The target is superoxide dismutase.

Target sequence: MSIIETYKAKQFDLSGLNGISDQTLEMHFKLYEGYVTNTNTLTEKIAEFLADGKVDQEEMPAYSELTRRLGFEYNGMVLHEYYFGNMKKGSTTTDPEAGSQFYKLAEQSFGSYDIWKADFVSVGKMRGVGWAICYQDPVNQRLSNHWITLHEIGNVAGFTPALVMDVWEHAFLLDYKPADRPKYIEAFFSNIDWDAVGSRLVEGSKQARSATTEQR

Starting binder sequence: MLSKYSYFPILDMIYSDFVYEAGDNGNTDEEEELYEIFVKLLKKFVKDDEDTFYDVLKKMKKVVRR

The predicted pose of the binder on its target:
Amino acid sequence: MSIIETYKAKQFDLSGLNGISDQTLEMHFKLYEGYVTNTNTLTEKIAEFLADGKVDQEEMPAYSELTRRLGFEYNGMVLHEYYFGNMKKGSTTTDPEAGSQFYKLAEQSFGSYDIWKADFVSVGKMRGVGWAICYQDPVNQRLSNHWITLHEIGNVAGFTPALVMDVWEHAFLLDYKPADRPKYIEAFFSNIDWDAVGSRLVEGSKQARSATTEQR
Amino acid sequence: MLSKYSYFPILDMIYSDFVYEAGDNGNTDEEEELYEIFVKLLKKFVKDDEDTFYDVLKKMKKVVRR
């Protein structure tokens, strides 16, 4: 039995988004709930293997499969929470305020907000299933945009997810054909909660990783 | 004993690979057929119909074998 309570699915009030149908969101919430359930189930099964304080050789194949899958389910759960959490109903803006912290960091990191946005949108148009994520380096606050294959490949250790966009086909295919993914991305931007994005940003830290270069 | 929640990411990956391959080869009929199959899967996913998973997989295999 776990000492820490199991995960519970978070609730998100996102009915009536711009260009993302309520039917899509209802289906997407059920998928998200599946990741929560699977994370809890895998955590419990792994705890059962560890009940006597060890994993013997006979148990290693099953234990190994549960452990590999745990990362996939955990990331599926967490990334969907970030994705739903950076959208809001009733948005009237597509871009952050020019004086906002996110806008300023995008300028500092990319030379302009428009260049940041062009890069992020281009990442979202990459072929495959996965995520486009704008990460922040918690040491120097620099923003960078990354493709994440599935839920796992491309995550940057210790970086803060600032903006998360789901580009698995399940996120848009009820509303947009595959060739129209750019229209889904436009719709996503029209729903972004830039206050939520801004609240994720952190102060820099001088106690993080060792400096790798003297000049940046 | 995989549930639909465990199989669905696999189907999403399969769909993505094949629909892009069809588009790259100019096979617009195949691309549209794959789209319609996967949209049907998405709509039935909420209804918890395990038999639909294998039917959809069989149909996708037929289209891919083109």

All structures and effects on binding described here came from computational prediction, not from laboratory measurement.

With V19Y and Y35F in place, the first mutant was expected to bind less well than the starting design, which served as the template. Binder Val19 had rested on target Pro178, and binder Tyr35 on target Leu173 and Lys177. One mutation added a large ring and the other removed a hydroxyl, but the mutant could not be placed reliably on the target, and their effects could not be separated.

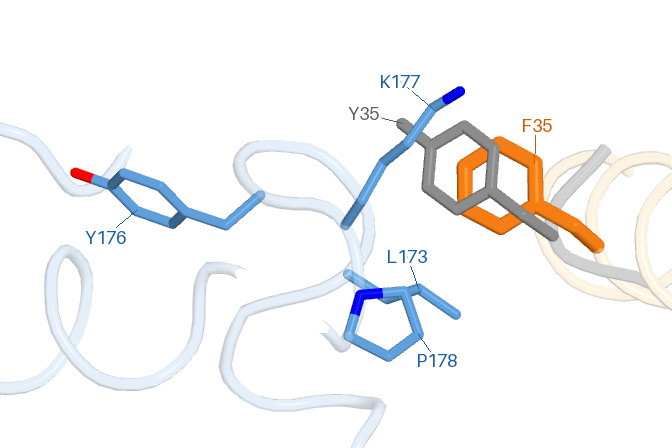
Y35F beside target Leu173, Tyr176, Lys177 and Pro178, with the old side chain gray, the new one orange and target residues blue. Throughout, dashed lines are the polar contacts of just the one model drawn; the text goes by what most predictions agree on, which may be fewer bonds.

After V19Y, Y35F and E50L, the predicted affinity was lower than the template's. Binder Glu50 lay in a loop with no consistent target contact. Making it hydrophobic did not compensate for the other two mutations, and the binding mode was again uncertain.

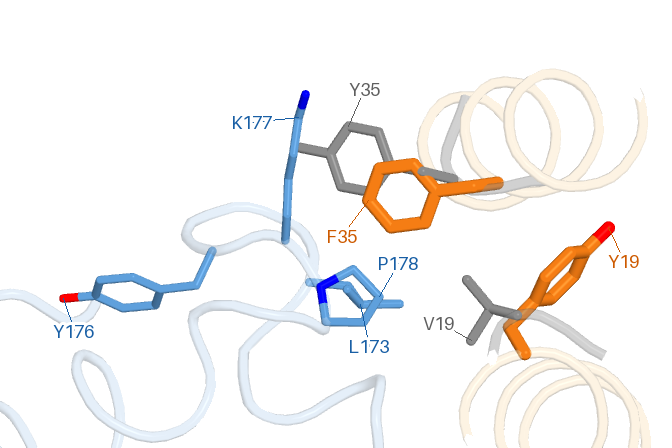
Y35F and V19Y near target Leu173, Tyr176, Lys177 and Pro178.

The P9L, Y15H and K43L mutant showed poorer predicted binding. In the binder's first helix, Pro9 had sat against target Phe72 and Trp168, and Tyr15 against target Glu169, Leu173 and Pro178, while Lys43 in the second helix only grazed the target. No dependable complex emerged. Leucine may have fitted the aromatic patch less well than proline's compact ring, or histidine may have covered too little of tyrosine's surface.

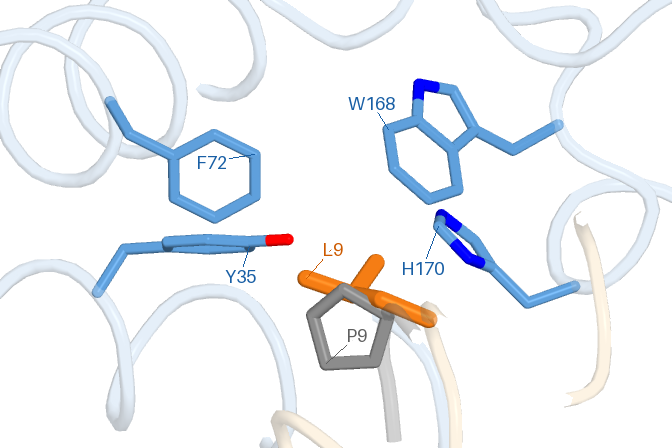
P9L overlaid on the template's pose, with target Tyr35, Phe72, Trp168 and His170.

Were the binder to take on Y5H, P9Y and V46Y, the predicted result would be a loss of binding. Binder Tyr5 had lain over target Gly34, Pro9 on the aromatic patch, and Val46 against target Met27 and Lys30. Tyrosines in place of two small, already packed residues could have caused crowding, although the model settled on no arrangement that could show it.

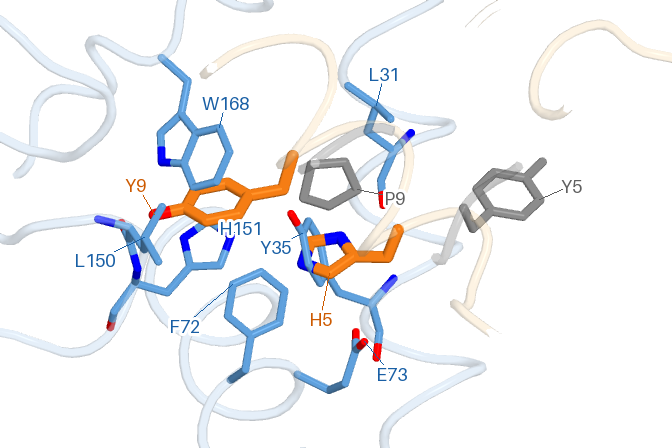
Y5H and P9Y overlaid on the template's pose, near target Leu31, Tyr35, Phe72 and Trp168.

Once S16K and D24G were introduced, binding was expected to decrease. Binder Ser16 had hydrogen-bonded to target Glu169, and binder Asp24 had formed a salt bridge with target Arg127. Lysine could in principle pair with glutamate, but it is much longer than serine, and glycine both removed a charge and favored a looser backbone. The mutant's position on the target was unresolved.

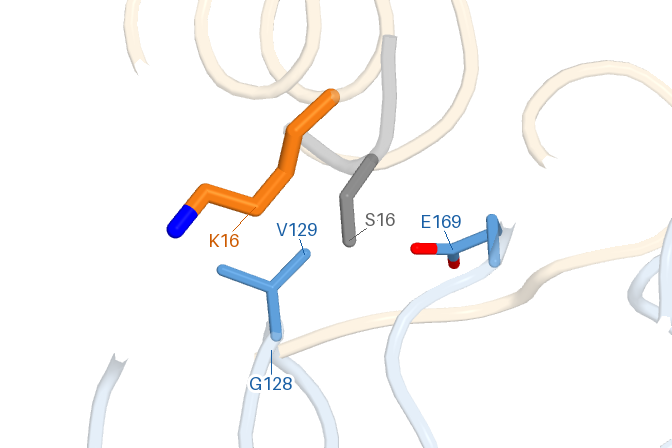
S16K overlaid on the template's pose, with target Gly128, Val129 and Glu169.

After V39F, F45Y and V56T, the computed affinity was lower. In the binder's second helix, Val39 had touched target Leu174 and Phe45 had touched target Leu31; Val56, in the third helix, made no lasting contact. Extra bulk or a hydroxyl may have suited these leucines poorly, but without a trustworthy pose that remained an inference.

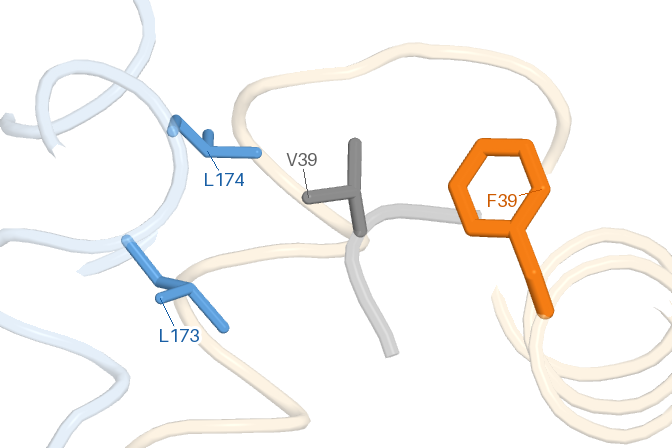
V39F overlaid on the template's pose, beside target Leu173 and Leu174.

The P9K, M13L and Y35L mutant showed weaker modelled binding and no well-defined complex. It put a long, charged side chain where binder Pro9 had met target Phe72 and Trp168, shortened the residue that reached target Leu150, and removed the ring that lay on target Leu173 and Lys177. Any of these could have disturbed the packing.

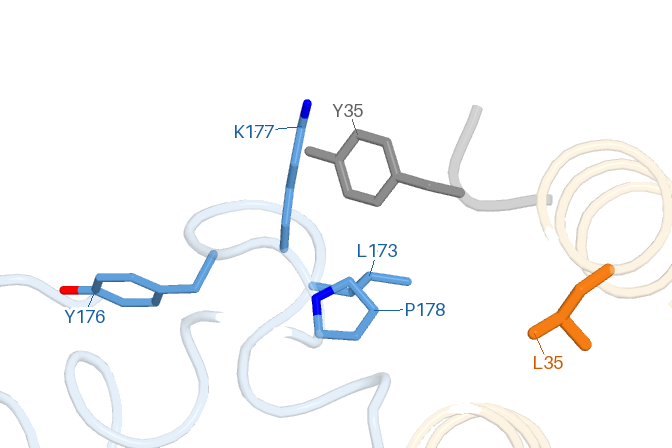
Y35L overlaid on the template's pose, with target Leu173, Tyr176, Lys177 and Pro178.

Giving the binder Y5F and D12L led to a predicted loss of binding. Binder Asp12 had leaned on target Trp168 and hydrogen-bonded to target His170 and to the backbone of Glu169 and His170. Leucine removed the like charge next to Glu169, but its side chain could make no hydrogen bonds. That seemed a likelier cause than the hydroxyl lost from binder position 5, over target Gly34, though the pose was too uncertain to tell.

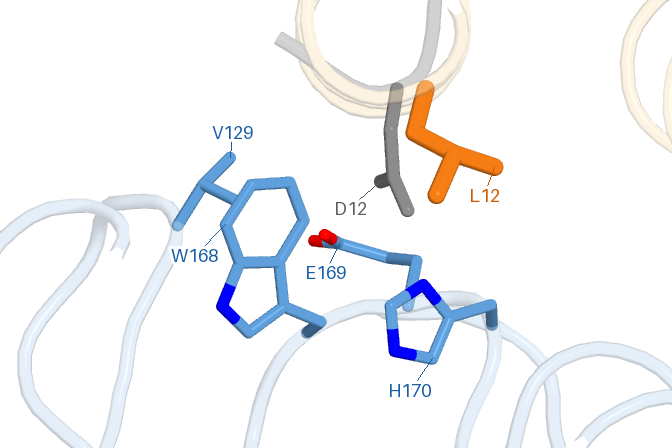
D12L among target Val129, Trp168, Glu169 and His170.

With M13E, V19Y and V46P, binding was expected to increase greatly, and this mutant became the template. Binder Glu13 kept methionine's contact with target Leu150 and also reached Val129, presumably through the nonpolar stem of its side chain. Binder Tyr19 stayed on target Pro178, where an aromatic face can stack well against proline.

Binder Pro46 gave up valine's contacts with target Met27 and Lys30, while neighboring Phe45 gained Met27, suggesting that the end of the second helix had resettled. The salt bridge from binder Glu32 to target Lys177 disappeared. No single mutation could be credited, but V19Y was evidently tolerable here, which shifted suspicion for the first two mutants toward Y35F.

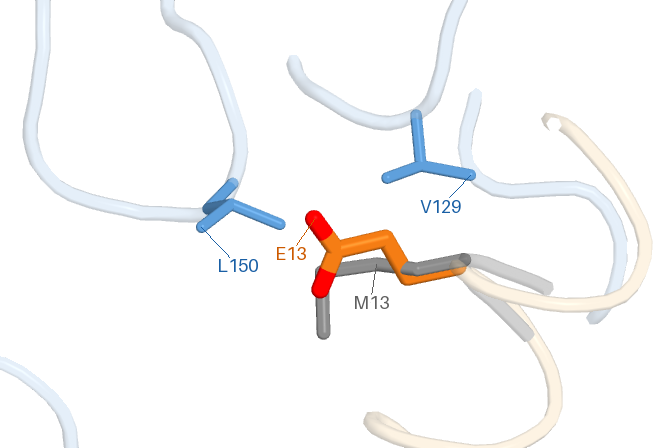
M13E beside target Val129 and Leu150.

After Y35F, L42I and T52V, the predicted affinity was far below that of the new template. Binder Tyr35 had covered target Leu173, Lys177 and Pro178, and binder Leu42 had nestled among target Met27, His170, Leu173 and Leu174. Binder Thr52 was a loop residue without a regular target partner. As in every earlier mutant lacking Tyr35, no convincing docked structure was found.

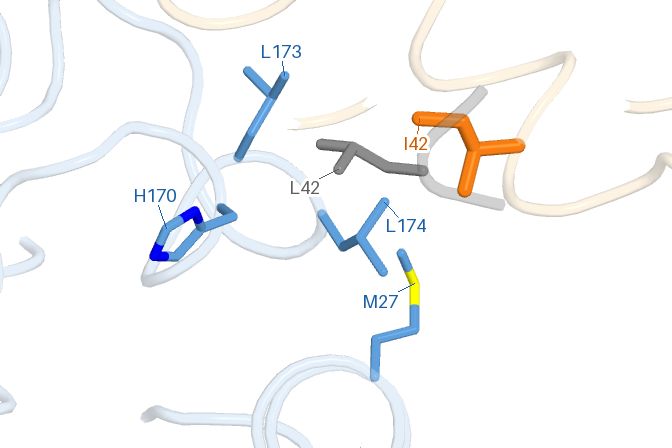
L42I with target Met27, His170, Leu173 and Leu174.

The P9W and F45M mutant showed much poorer predicted binding. In the template, binder Pro9 was surrounded by target Leu31, Tyr35, Phe72 and Trp168, a space probably too tight for tryptophan. Methionine also replaced the rigid ring of binder Phe45, against target Met27 and Lys30, with a flexible chain. The mutant's placement was unreliable, so neither explanation could be confirmed.

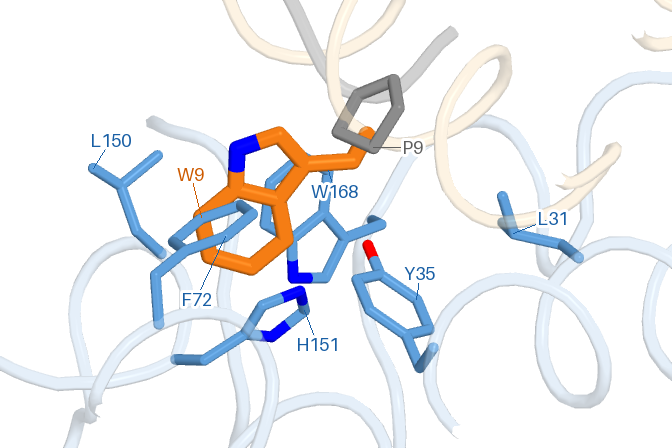
P9W overlaid on the template's pose, near target Leu31, Tyr35, Phe72 and Trp168.

Were S3A and F38Y adopted, the modelled result would be a loss of binding. Binder Ser3, in the opening loop, had touched target Gly34 and made a backbone hydrogen bond to target Asn38; alanine kept neither, suggesting that the loop had moved. Binder Tyr38 met target Leu173 as phenylalanine had, with no target partner evident for its hydroxyl. Elsewhere, binder Asp12 packed against target His170 and moved clear of Glu169's charge, and binder Glu32 paired again with target Lys177, but these gains were apparently insufficient.

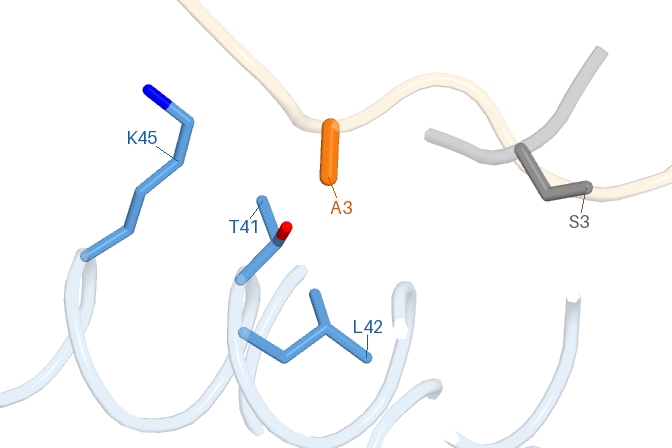
S3A near target Thr41, Leu42 and Lys45, with the previous binder overlaid on the new pose.

Once S6T and L42I were made, binding was expected to increase, and both were carried into the next template. Binder Ser6 had hydrogen-bonded to target Asn38, whereas threonine only brushed Asn38 and Arg69. Binder Ile42 kept target Met27 and Leu174 but let go of His170 and Leu173, and binder Pro46 came into contact with Met27. These mostly reduced contacts did not explain the gain. The result did make L42I an unlikely sole cause of the earlier drop with Y35F and T52V.

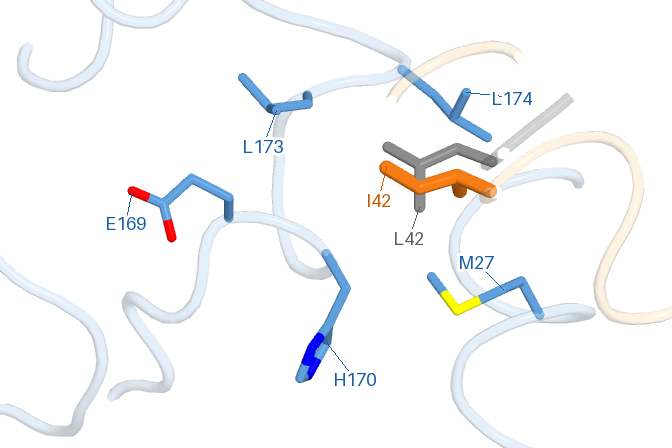
L42I among target Met27, Glu169, His170, Leu173 and Leu174.

After F8W and Y15F, the computed affinity was much lower. Binder Phe8 had fitted against target Leu31 and His170, but tryptophan lost Leu31 and scarcely reached His170. Binder Phe15 retained target Glu169 and Leu173 and added Pro178. Binder Tyr5 and Pro9 left target Gly34 and Leu31, respectively, while the binder's first two residues found new contacts around target Asn38 and Thr41. The larger ring at position 8 had probably displaced the start of the first helix, although Y15F may also have contributed.

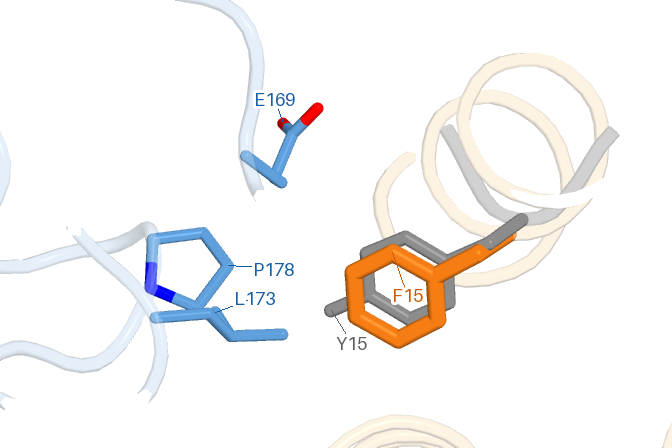
Y15F with target Glu169, Leu173 and Pro178.

The P9D and E36D mutant showed poorer modelled binding. Binder Asp9 stayed against target Phe72 and Trp168 and hydrogen-bonded to target Tyr35, but lost proline's contact with target Leu31. Binder position 36 had no persistent target contact with either side chain. Binder Ser3 and Thr6 gained hydrogen bonds to target Asn38 and Arg69, respectively, while binder Pro46 slipped off target Met27. The cost of placing a carboxylate among aromatic rings plausibly outweighed the new bonds.

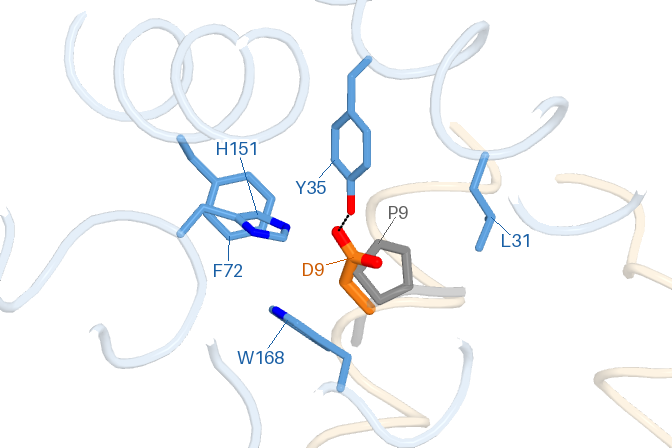
P9D among target Leu31, Tyr35, Phe72, His151 and Trp168.

Were the binder to receive E13K, Y35F and F45L, the predicted result would be a large loss of binding. These mutations reversed the charge beside target Val129 and Leu150, removed the hydroxyl near target Leu173, Lys177 and Pro178, and took away the ring spanning target Met27, Lys30 and Leu31. No credible pose remained, as with the other Y35F mutants, but either companion mutation could have been harmful too.

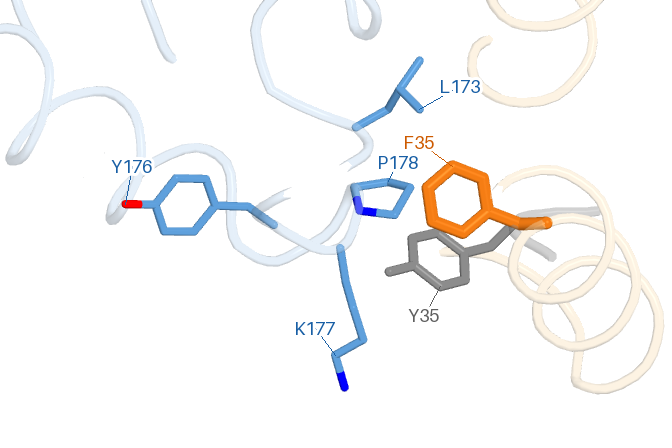
Y35F next to target Leu173, Tyr176, Lys177 and Pro178.

With T6L, Y20F and I42Y, binding was expected to fall steeply. Binder Leu6 packed against target Arg69. Binder Phe20 kept target Arg127 and gained Pro178, but lacked tyrosine's hydrogen bond to target Arg181. Binder Tyr42 stayed on target Met27 and traded Leu174 for Leu31, His170 and Leu173. Meanwhile, binder Phe8 lost Leu31 and His170, and binder Pro9 lost Leu31, so the new ring seemed to compete with the first helix for the same surface. A new hydrogen bond from binder Tyr35 to the backbone of target Leu173 did not offset the losses.

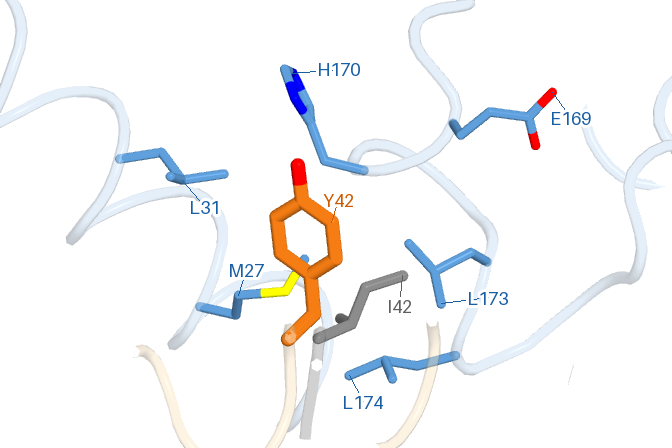
I42Y with target Met27, Leu31, Glu169, His170, Leu173 and Leu174.

After I14S and F18W, the predicted affinity was far lower, and the complex was no longer well defined. Neither binder Ile14 nor Phe18 had been in sustained contact with the target, so the interface contacts offered no explanation. Both may have supported the binder's own fold, which a small polar residue and a bulkier ring could have upset.

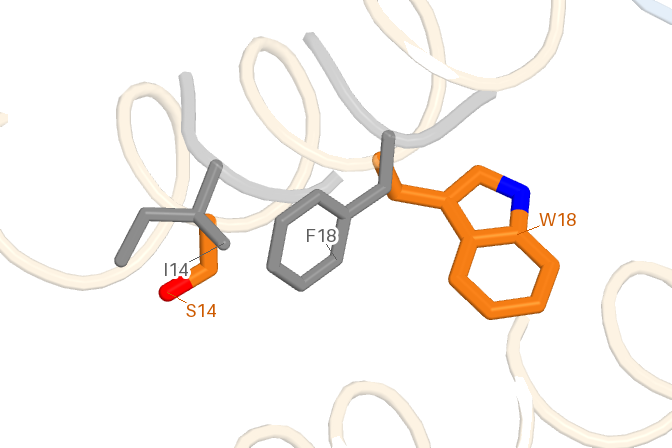
I14S and F18W overlaid on the template's pose, with no target residue near enough to be drawn.

The best design overall was the S6T and L42I mutant, which also carried M13E, V19Y and V46P. It had a confidently modelled interface and was predicted to bind far better than the starting design.

Final binder sequence: MLSKYTYFPILDEIYSDFYYEAGDNGNTDEEEELYEIFVKLIKKFPKDDEDTFYDVLKKMKKVVRR

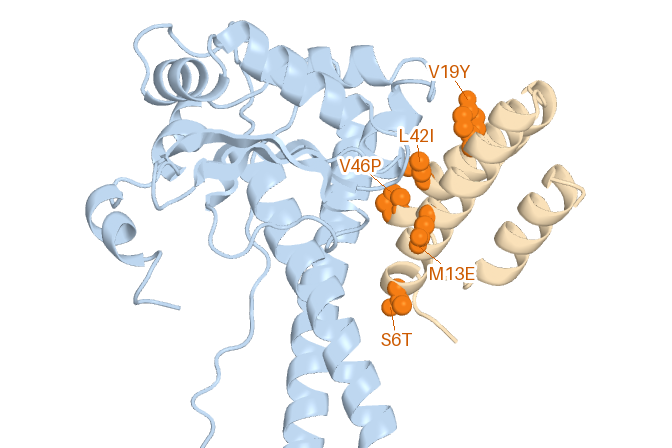
The whole final complex, with the target pale blue, the binder pale orange and the side chains that differ from the start as orange spheres.

The predictions favored two binder helices with closely fitted side chains, though every mutant combined mutations, so preferences at single positions were inferred. The first helix did best with Phe8 against target Leu31 and His170, and a compact, nonpolar Pro9 against target Leu31, Phe72 and Trp168. Its polar links were Asp12 to target His170, Ser16 to target Glu169, Tyr20 to target Arg181 and Asp24 to target Arg127. Binder Tyr15 lay on target Glu169 and Leu173, while Glu13 beside target Val129 and Leu150 and Tyr19 on target Pro178 arrived together with Pro46 in the largest gain.

On the second helix, the predictions favored Tyr35, hydroxyl included, over target Leu173, Lys177 and Pro178, with binder Glu32 paired to Lys177. Nonpolar Phe38, Val39 and a medium-sized Ile42 covered target Leu173, Leu174 and Met27, and binder Phe45 and Pro46 completed the packing around Met27. The models argued against larger rings at binder positions 8, 9, 39 and 42, charge at 9, replacing Tyr35 or Phe45, and stripping away the polar links. They also argued against treating Ile14 and Phe18 as free to vary merely because neither touched the target.